The target is a winged helix-turn-helix domain-containing protein from an Archaeoglobales archaeon.

Target sequence: MEKKGKELTVKKLREKGVKPRKEAIEMSKEQRKIIKKISELLKEGPKTIPEISKESGMPPNVVTWYIMTLFKYGKIVPDEEVDGYYKYRLAEEIKE

Starting minibinder: SSLALRRAIKEISSELKEIVGGRKLDKEEREMISDWIMRKLREQLAKMSSIKDIEALFMYFINQ

The predicted pose of the binder on its target:
């Protein structure tokens, strides 16, 4: 077994188009507006992706991507499942 | 929908194993893998017609 485990993993990920995290890169104004809109809706209580889509006027695929992104960064968490969709709520320090 | 979800899980899990094997990942590697998973989920979002399947797929990998 080769001893280049991390070097090989990073190489494979770069070949697949994945680059090191660029935390200093700012989100676009559009992205921040969408995140704010979703966050404001979730202040009303937990909501499913179809509910957020309907209330925001944004297509479900757009909402889905931003919900997954917010979850990845710890800003929202899934709650109960309703009709096969998760309800999402703001993470504890934000939902109040 | 069930078949598509199971096929996607199998394909992504197999590729993940090829990338990392059974190694314990450090923080940098986990961040890169997380970004790679998000890319794979985005690809599936374009293929799958079911938001429910995408949510299930995402939950499967986030709990790994």
């Amino acid at each position: 077994m080769e001893k280049k485990g991390k070097e090989l993993t990073v190489k494979k990920l770069r070949e697949k188009g994945v680059k090191p995290r660029k935390e200093a890169i700012e989100m676009s104004k559009e992205q921040r507006k969408i995140i704010k809109k979703i966050s404001e809706l979730l202040k009303e209580g937990p909501k499913t992706i179809p509910e957020i889509s309907k209330e925001s006027g944004m297509p479900p695929n757009v909402v889905t991507w931003y919900i997954m992104t917010l979850f990845k960064y710890g800003k929202i968490v899934p709650d109960e499942e309703v009709d096969g969709y998760y309800k999402y709520r703001l993470a504890e320090e934000i939902k109040e | 929908s069930s078949l598509a979800l199971r096929r996607a899980i199998k394909e992504i899990s197999s590729e993940l194993k090829e990338i990392v094997g059974g190694r314990k990942l450090d923080k940098e590697e986990r961040e890169m893998i997380s970004d790679w998973i998000m890319r794979k989920l985005r690809e599936q979002l374009a293929k799958m017609s079911s938001i429910k399947d995408i949510e299930a797929l995402f939950m499967y990998f986030i709990n790994q």

Every structure and outcome here comes from comparing computed predictions, and none has been measured.

Does K52→D improve predicted binding to the target? No, it makes it worse. In the binder's third helix, K52 hydrogen-bonds to the backbone of target D83 and rests against G84 and Y85. The aspartate cannot be placed reliably, but a short, acidic side chain is plausibly a poor match for a loop that already carries an acid. The starting design remains the baseline.

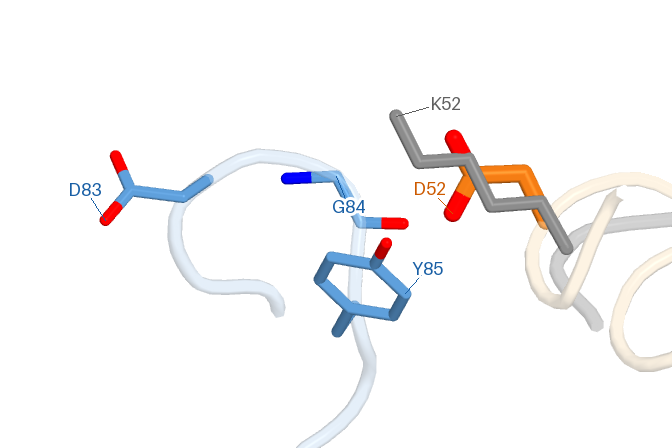
K52→D beside target D83, G84 and Y85, with the old side chain in gray, the new one in orange and target residues in blue. The close-ups each come from a single predicted structure, whose polar contacts are dashed; only those that persist from model to model count as bonds in the text.

Where does D26→S/F58→M belong: stronger binder, weaker binder or no change? A much stronger binder, the prediction says. In the binder's loop, serine gives up a salt bridge to target K6 and only grazes it. In helix 3, methionine keeps the phenylalanine's contacts with target M68 and F71 and adds Y88. Binder I62 also reaches target K72, and binder N63 hydrogen-bonds to the backbone of target F71. A flexible side chain may fit this hydrophobic patch better than a rigid ring, though neither change can be credited alone. Both enter the baseline.

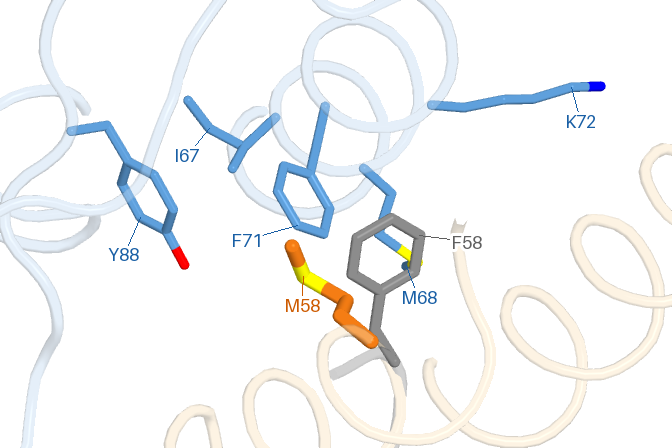
F58→M among target M68, F71, K72 and Y88.

How does I54→M affect the computed favourability of binding? It goes up. On binder helix 3, isoleucine touches target T64 and M68, whereas methionine lies along P60, N61 and T64. Binder I51 gains target P50 and P60, and a hydrogen bond from binder S34 replaces D35's salt bridge to target K72. The longer, unbranched side chain seems to repay some lost packing around target M68. M54 is carried forward.

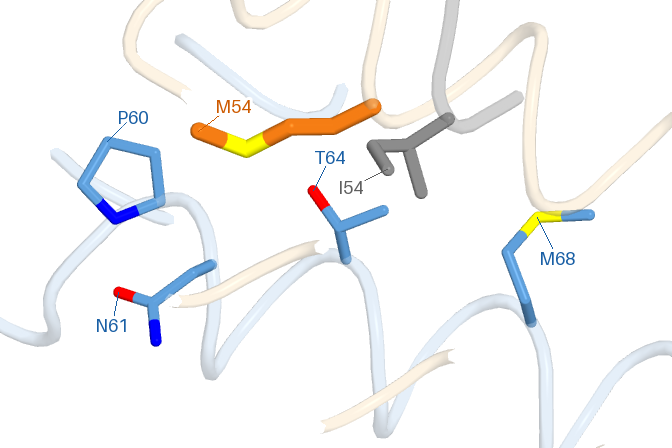
I54→M with target P60, N61, T64 and M68.

True or false: M32→D is predicted to outperform the baseline? False, the two tie. M32, in binder helix 2, nestles among target V10, L13, V18, K19 and P20, while aspartate only brushes L13 and V18. Trading that much packing for a charge looks costly, and the contacts do not explain the tie. The baseline keeps methionine.

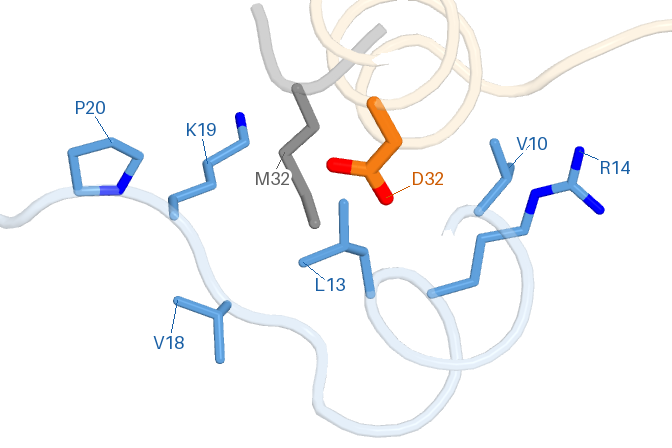
M32→D with target V10, L13, V18, K19 and P20.

With E29→K, is modelled binding tightened or loosened? Seemingly neither. The glutamate in binder helix 2 sits against target K6 and T9. Lysine instead runs along L8, T9 and L13, hydrogen-bonding to the L8 backbone. Binder I19 meanwhile loses target L13, among other shifts, so gains and losses may cancel. E29 stays.

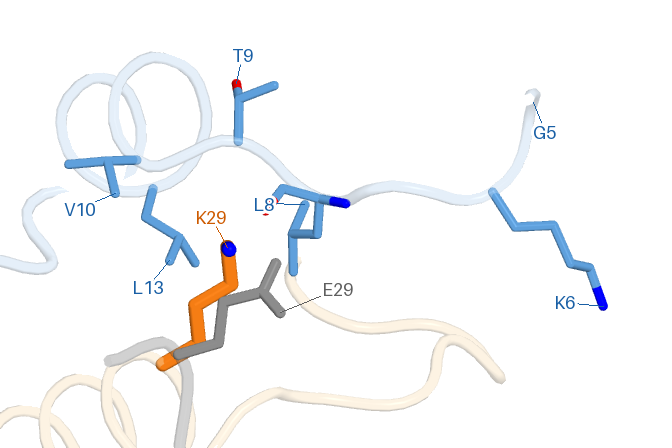
E29→K near target K6, L8, T9 and L13.

Is E31→Q expected to improve binding? No, it's roughly neutral. This helix 2 position of the binder leans on target R21 either way, and glutamine adds a hydrogen bond to it. The new bond may simply make up for removing a negative charge beside an arginine. The change is not kept.

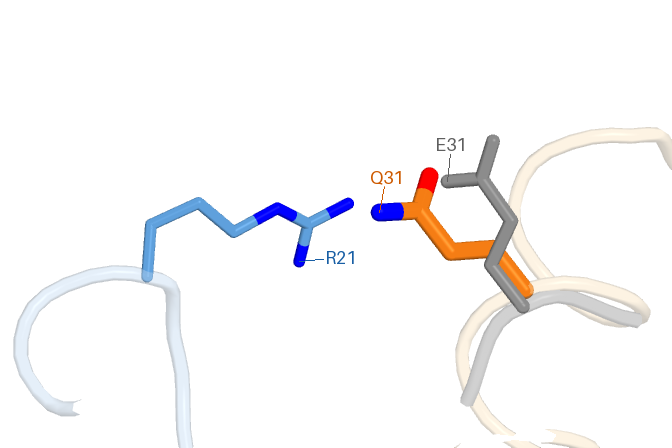
E31→Q next to target R21.

Is the E29→Y variant predicted to be stronger, weaker or unchanged? Unchanged. The binder's tyrosine stays against target K6, hydrogen-bonds to its backbone and swaps T9 for V10. Binder M32 loses its own contact with V10, so the ring may be redistributing packing more than adding it. The baseline holds.

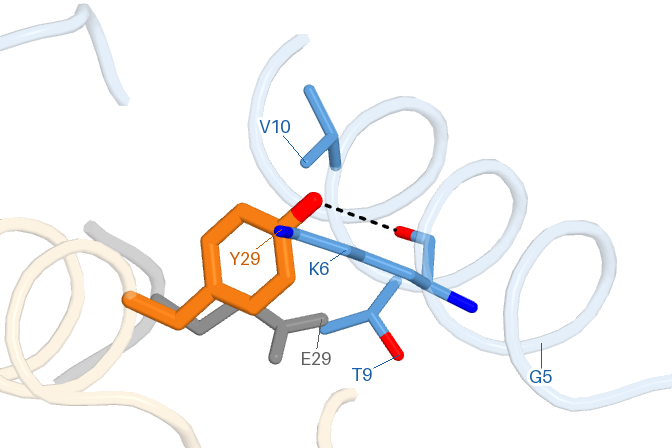
E29→Y with target K6, T9 and V10.

What does E29→H do to the computed favourability of binding? It leaves it about where it was. Histidine exchanges target K6 and T9 for V10. Elsewhere, binder E18 gains a salt bridge to target K16, while binder W36 loses target L13 and K16. With acidic, basic and aromatic residues faring alike, position 29 looks permissive, and glutamate remains.

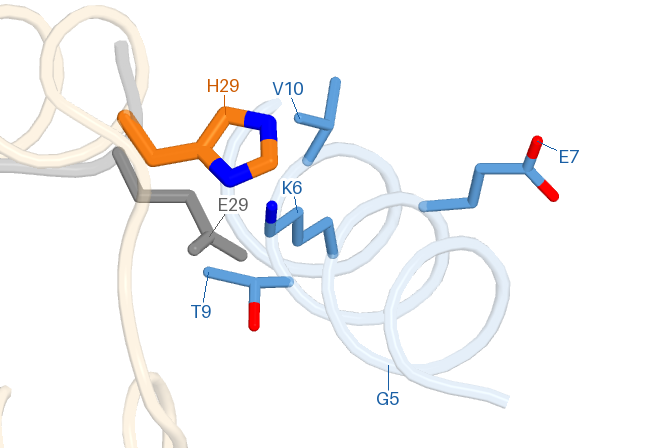
E29→H alongside target K6, T9 and V10.

True or false: M32→F/I62→W would beat the baseline in predicted binding? False, it would underperform. Phenylalanine meets the same target residues as binder M32 did. Near the end of binder helix 3, however, I62 touches target M68, F71 and K72, and tryptophan retains only F71. That casts suspicion on the bulky tryptophan, although this round cannot separate the changes. Neither is adopted.

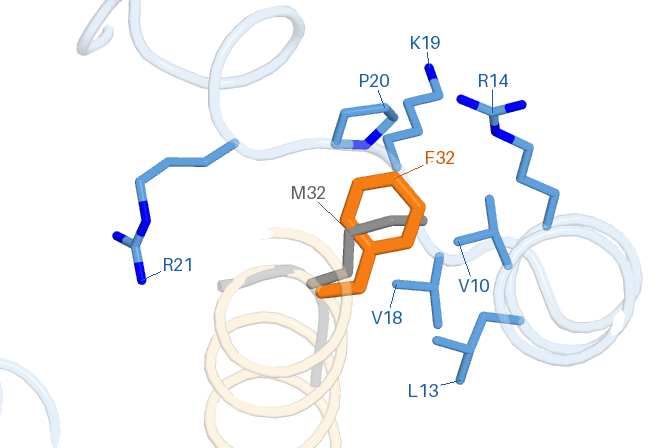
M32→F among target V10, L13, V18, K19 and P20.

Does E18→F tighten or loosen predicted binding? Neither, by the look of it. E18, in binder helix 1, hydrogen-bonds to target K12 through its backbone, and phenylalanine makes only glancing contact with that lysine. Neither side chain appears to contribute much, and the baseline is unchanged.

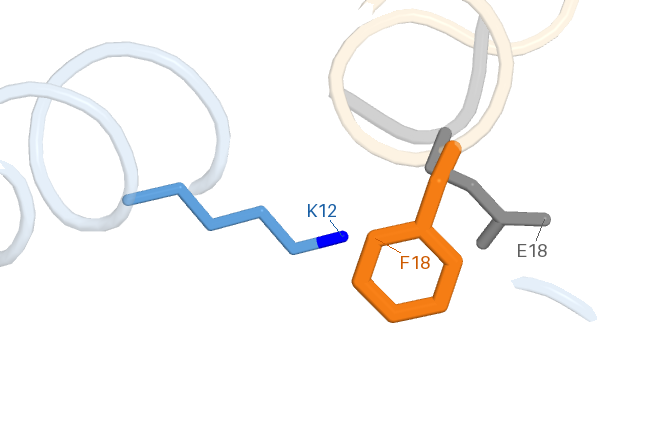
E18→F beside target K12.

Does R23→K/R42→K improve modelled binding? No, it makes little difference. In the binder's loop, R23 touches target G5, while lysine finds no lasting partner. In helix 2, either residue at binder position 42 lies against target W65, as long, positively charged side chains often do with aromatic rings. Both arginines stay.

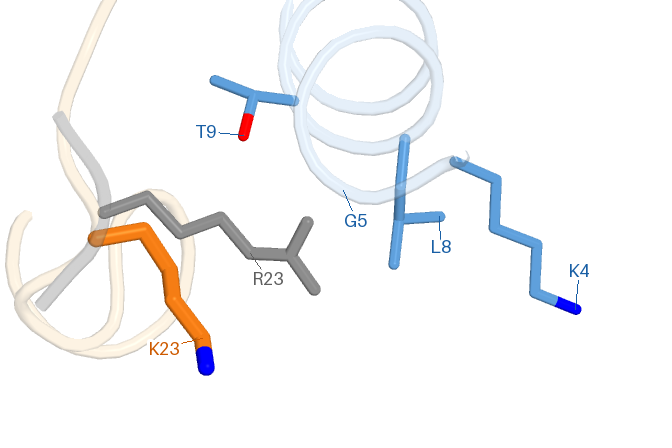
R23→K near target K4, G5, L8 and T9.

Which bin suits E28→Y: stronger, weaker or no change? No change is predicted. On binder helix 2, tyrosine keeps the contact with target P20 but forfeits the salt bridge to target K6. That charge pair seems dispensable, perhaps because water competes well for it. The baseline retains E28.

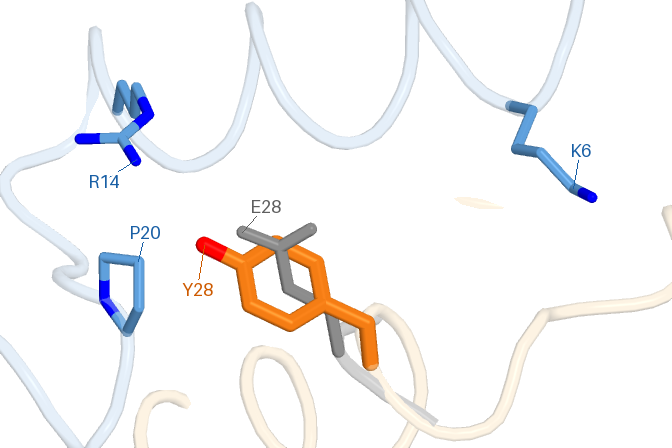
E28→Y with target K6, R14 and P20.

How does the predicted favourability of binding respond to E55→D? It goes down. E55, in binder helix 3, presses against target I49 and Y88 and hydrogen-bonds to Y88. Aspartate keeps that bond and adds another to the backbone of target Y86, but loses the packing. Binder M59 also parts from target M68 and F71. Since the charge is the same, the shorter reach is the likely problem. Glutamate stays.

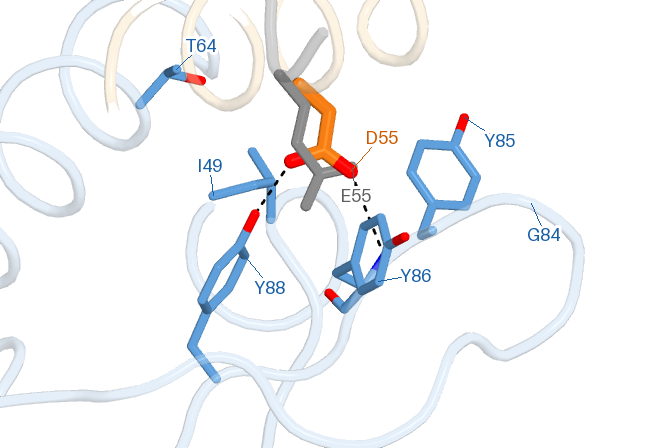
E55→D among target I49, Y86 and Y88.

True or false: I62→P is expected to bind better than the baseline? False, it falls behind. The binder's isoleucine covers target M68, F71 and K72, whereas proline makes no consistent contact, and binder M59 loses target F71 too. Proline lacks the backbone hydrogen that a helix relies on, so it may also unsettle the end of helix 3. I62 is retained.

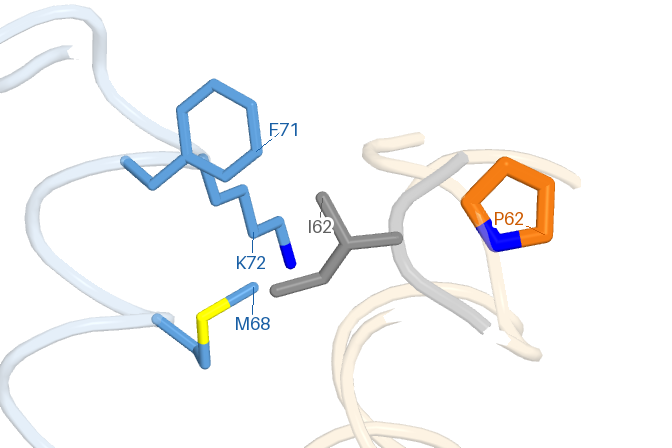
I62→P facing target M68, F71 and K72.

With M54→L, is computed binding tightened or loosened? Loosened, and by a lot. Binder M54 spans target P60, N61 and T64, but leucine reaches only T64, and binder I51 loses target P50. Binder M38 and L41 return to target M68, much as when position 54 was isoleucine. Both branched residues trail methionine, which suggests that length and shape matter beyond hydrophobicity. M54 stays.

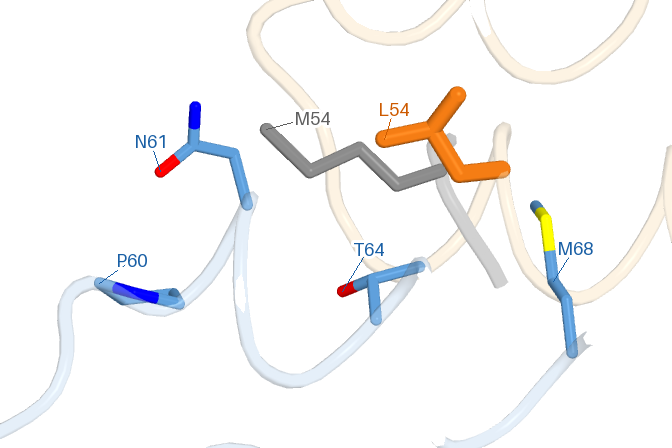
M54→L with target P60, N61, T64 and M68.

Does S26→Q/E55→M improve predicted binding? No, it comes out about level. Glutamine in the binder's loop lets go of target K6. Methionine at binder position 55 loses the hydrogen bond to target Y88, but keeps I49 and picks up Y85. Set beside the aspartate result, this hints that reaching I49 matters more than charge, though the paired changes could mask each other. Neither is kept.

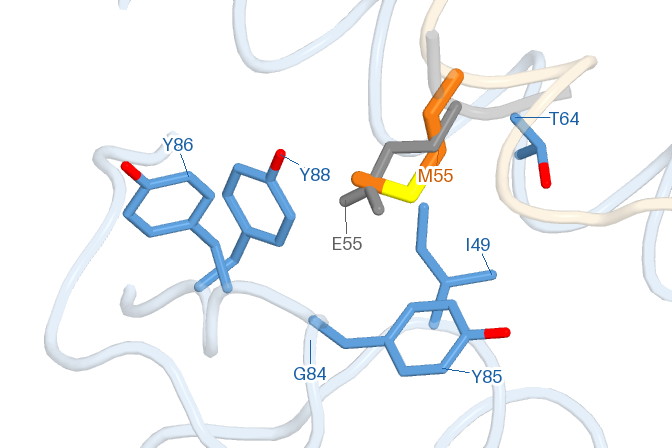
E55→M among target I49, Y85 and Y88.

The best design overall carries D26→S/I54→M/F58→M. It ranks far above the start, and its interface is predicted with confidence.

Final sequence: SSLALRRAIKEISSELKEIVGGRKLSKEEREMISDWIMRKLREQLAKMSSIKDMEALMMYFINQ

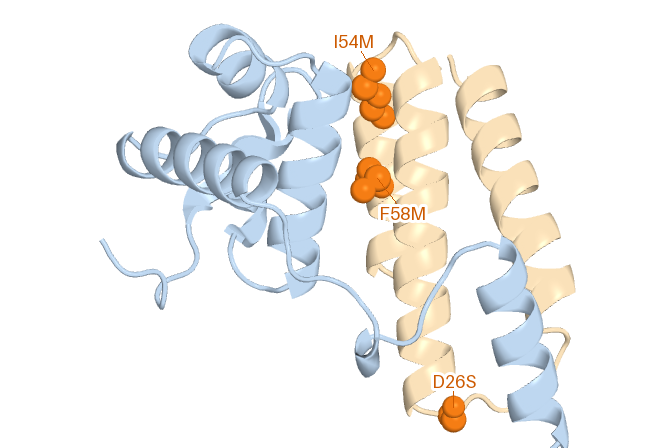
The whole final complex, with the target in pale blue, the binder in pale orange and the side chains that differ from the start as orange spheres.

So what does this target want? The predictions favor a binder whose third helix fits closely against the surface running from target I49 and P60 to M68, F71 and Y88. The clearest preference is for methionine at binder position 54, long and unbranched enough to reach target P60 and N61. They also favor isoleucine at binder position 62, lysine at 52 and a side chain at 55 that reaches target I49. Binder M58, which ends up against target W65 and M68, is favored too, though it was only introduced together with S26.

The binder's first two helices and the loop between them add contacts around target K6, L13, V18 and R21, but positions 18, 28, 29, 31 and even 32 tolerate the single changes tried without any predicted gain. The things to avoid lie mainly in helix 3: aspartate at 52 or 55, leucine or isoleucine at 54, and proline, or possibly a bulky ring, at 62.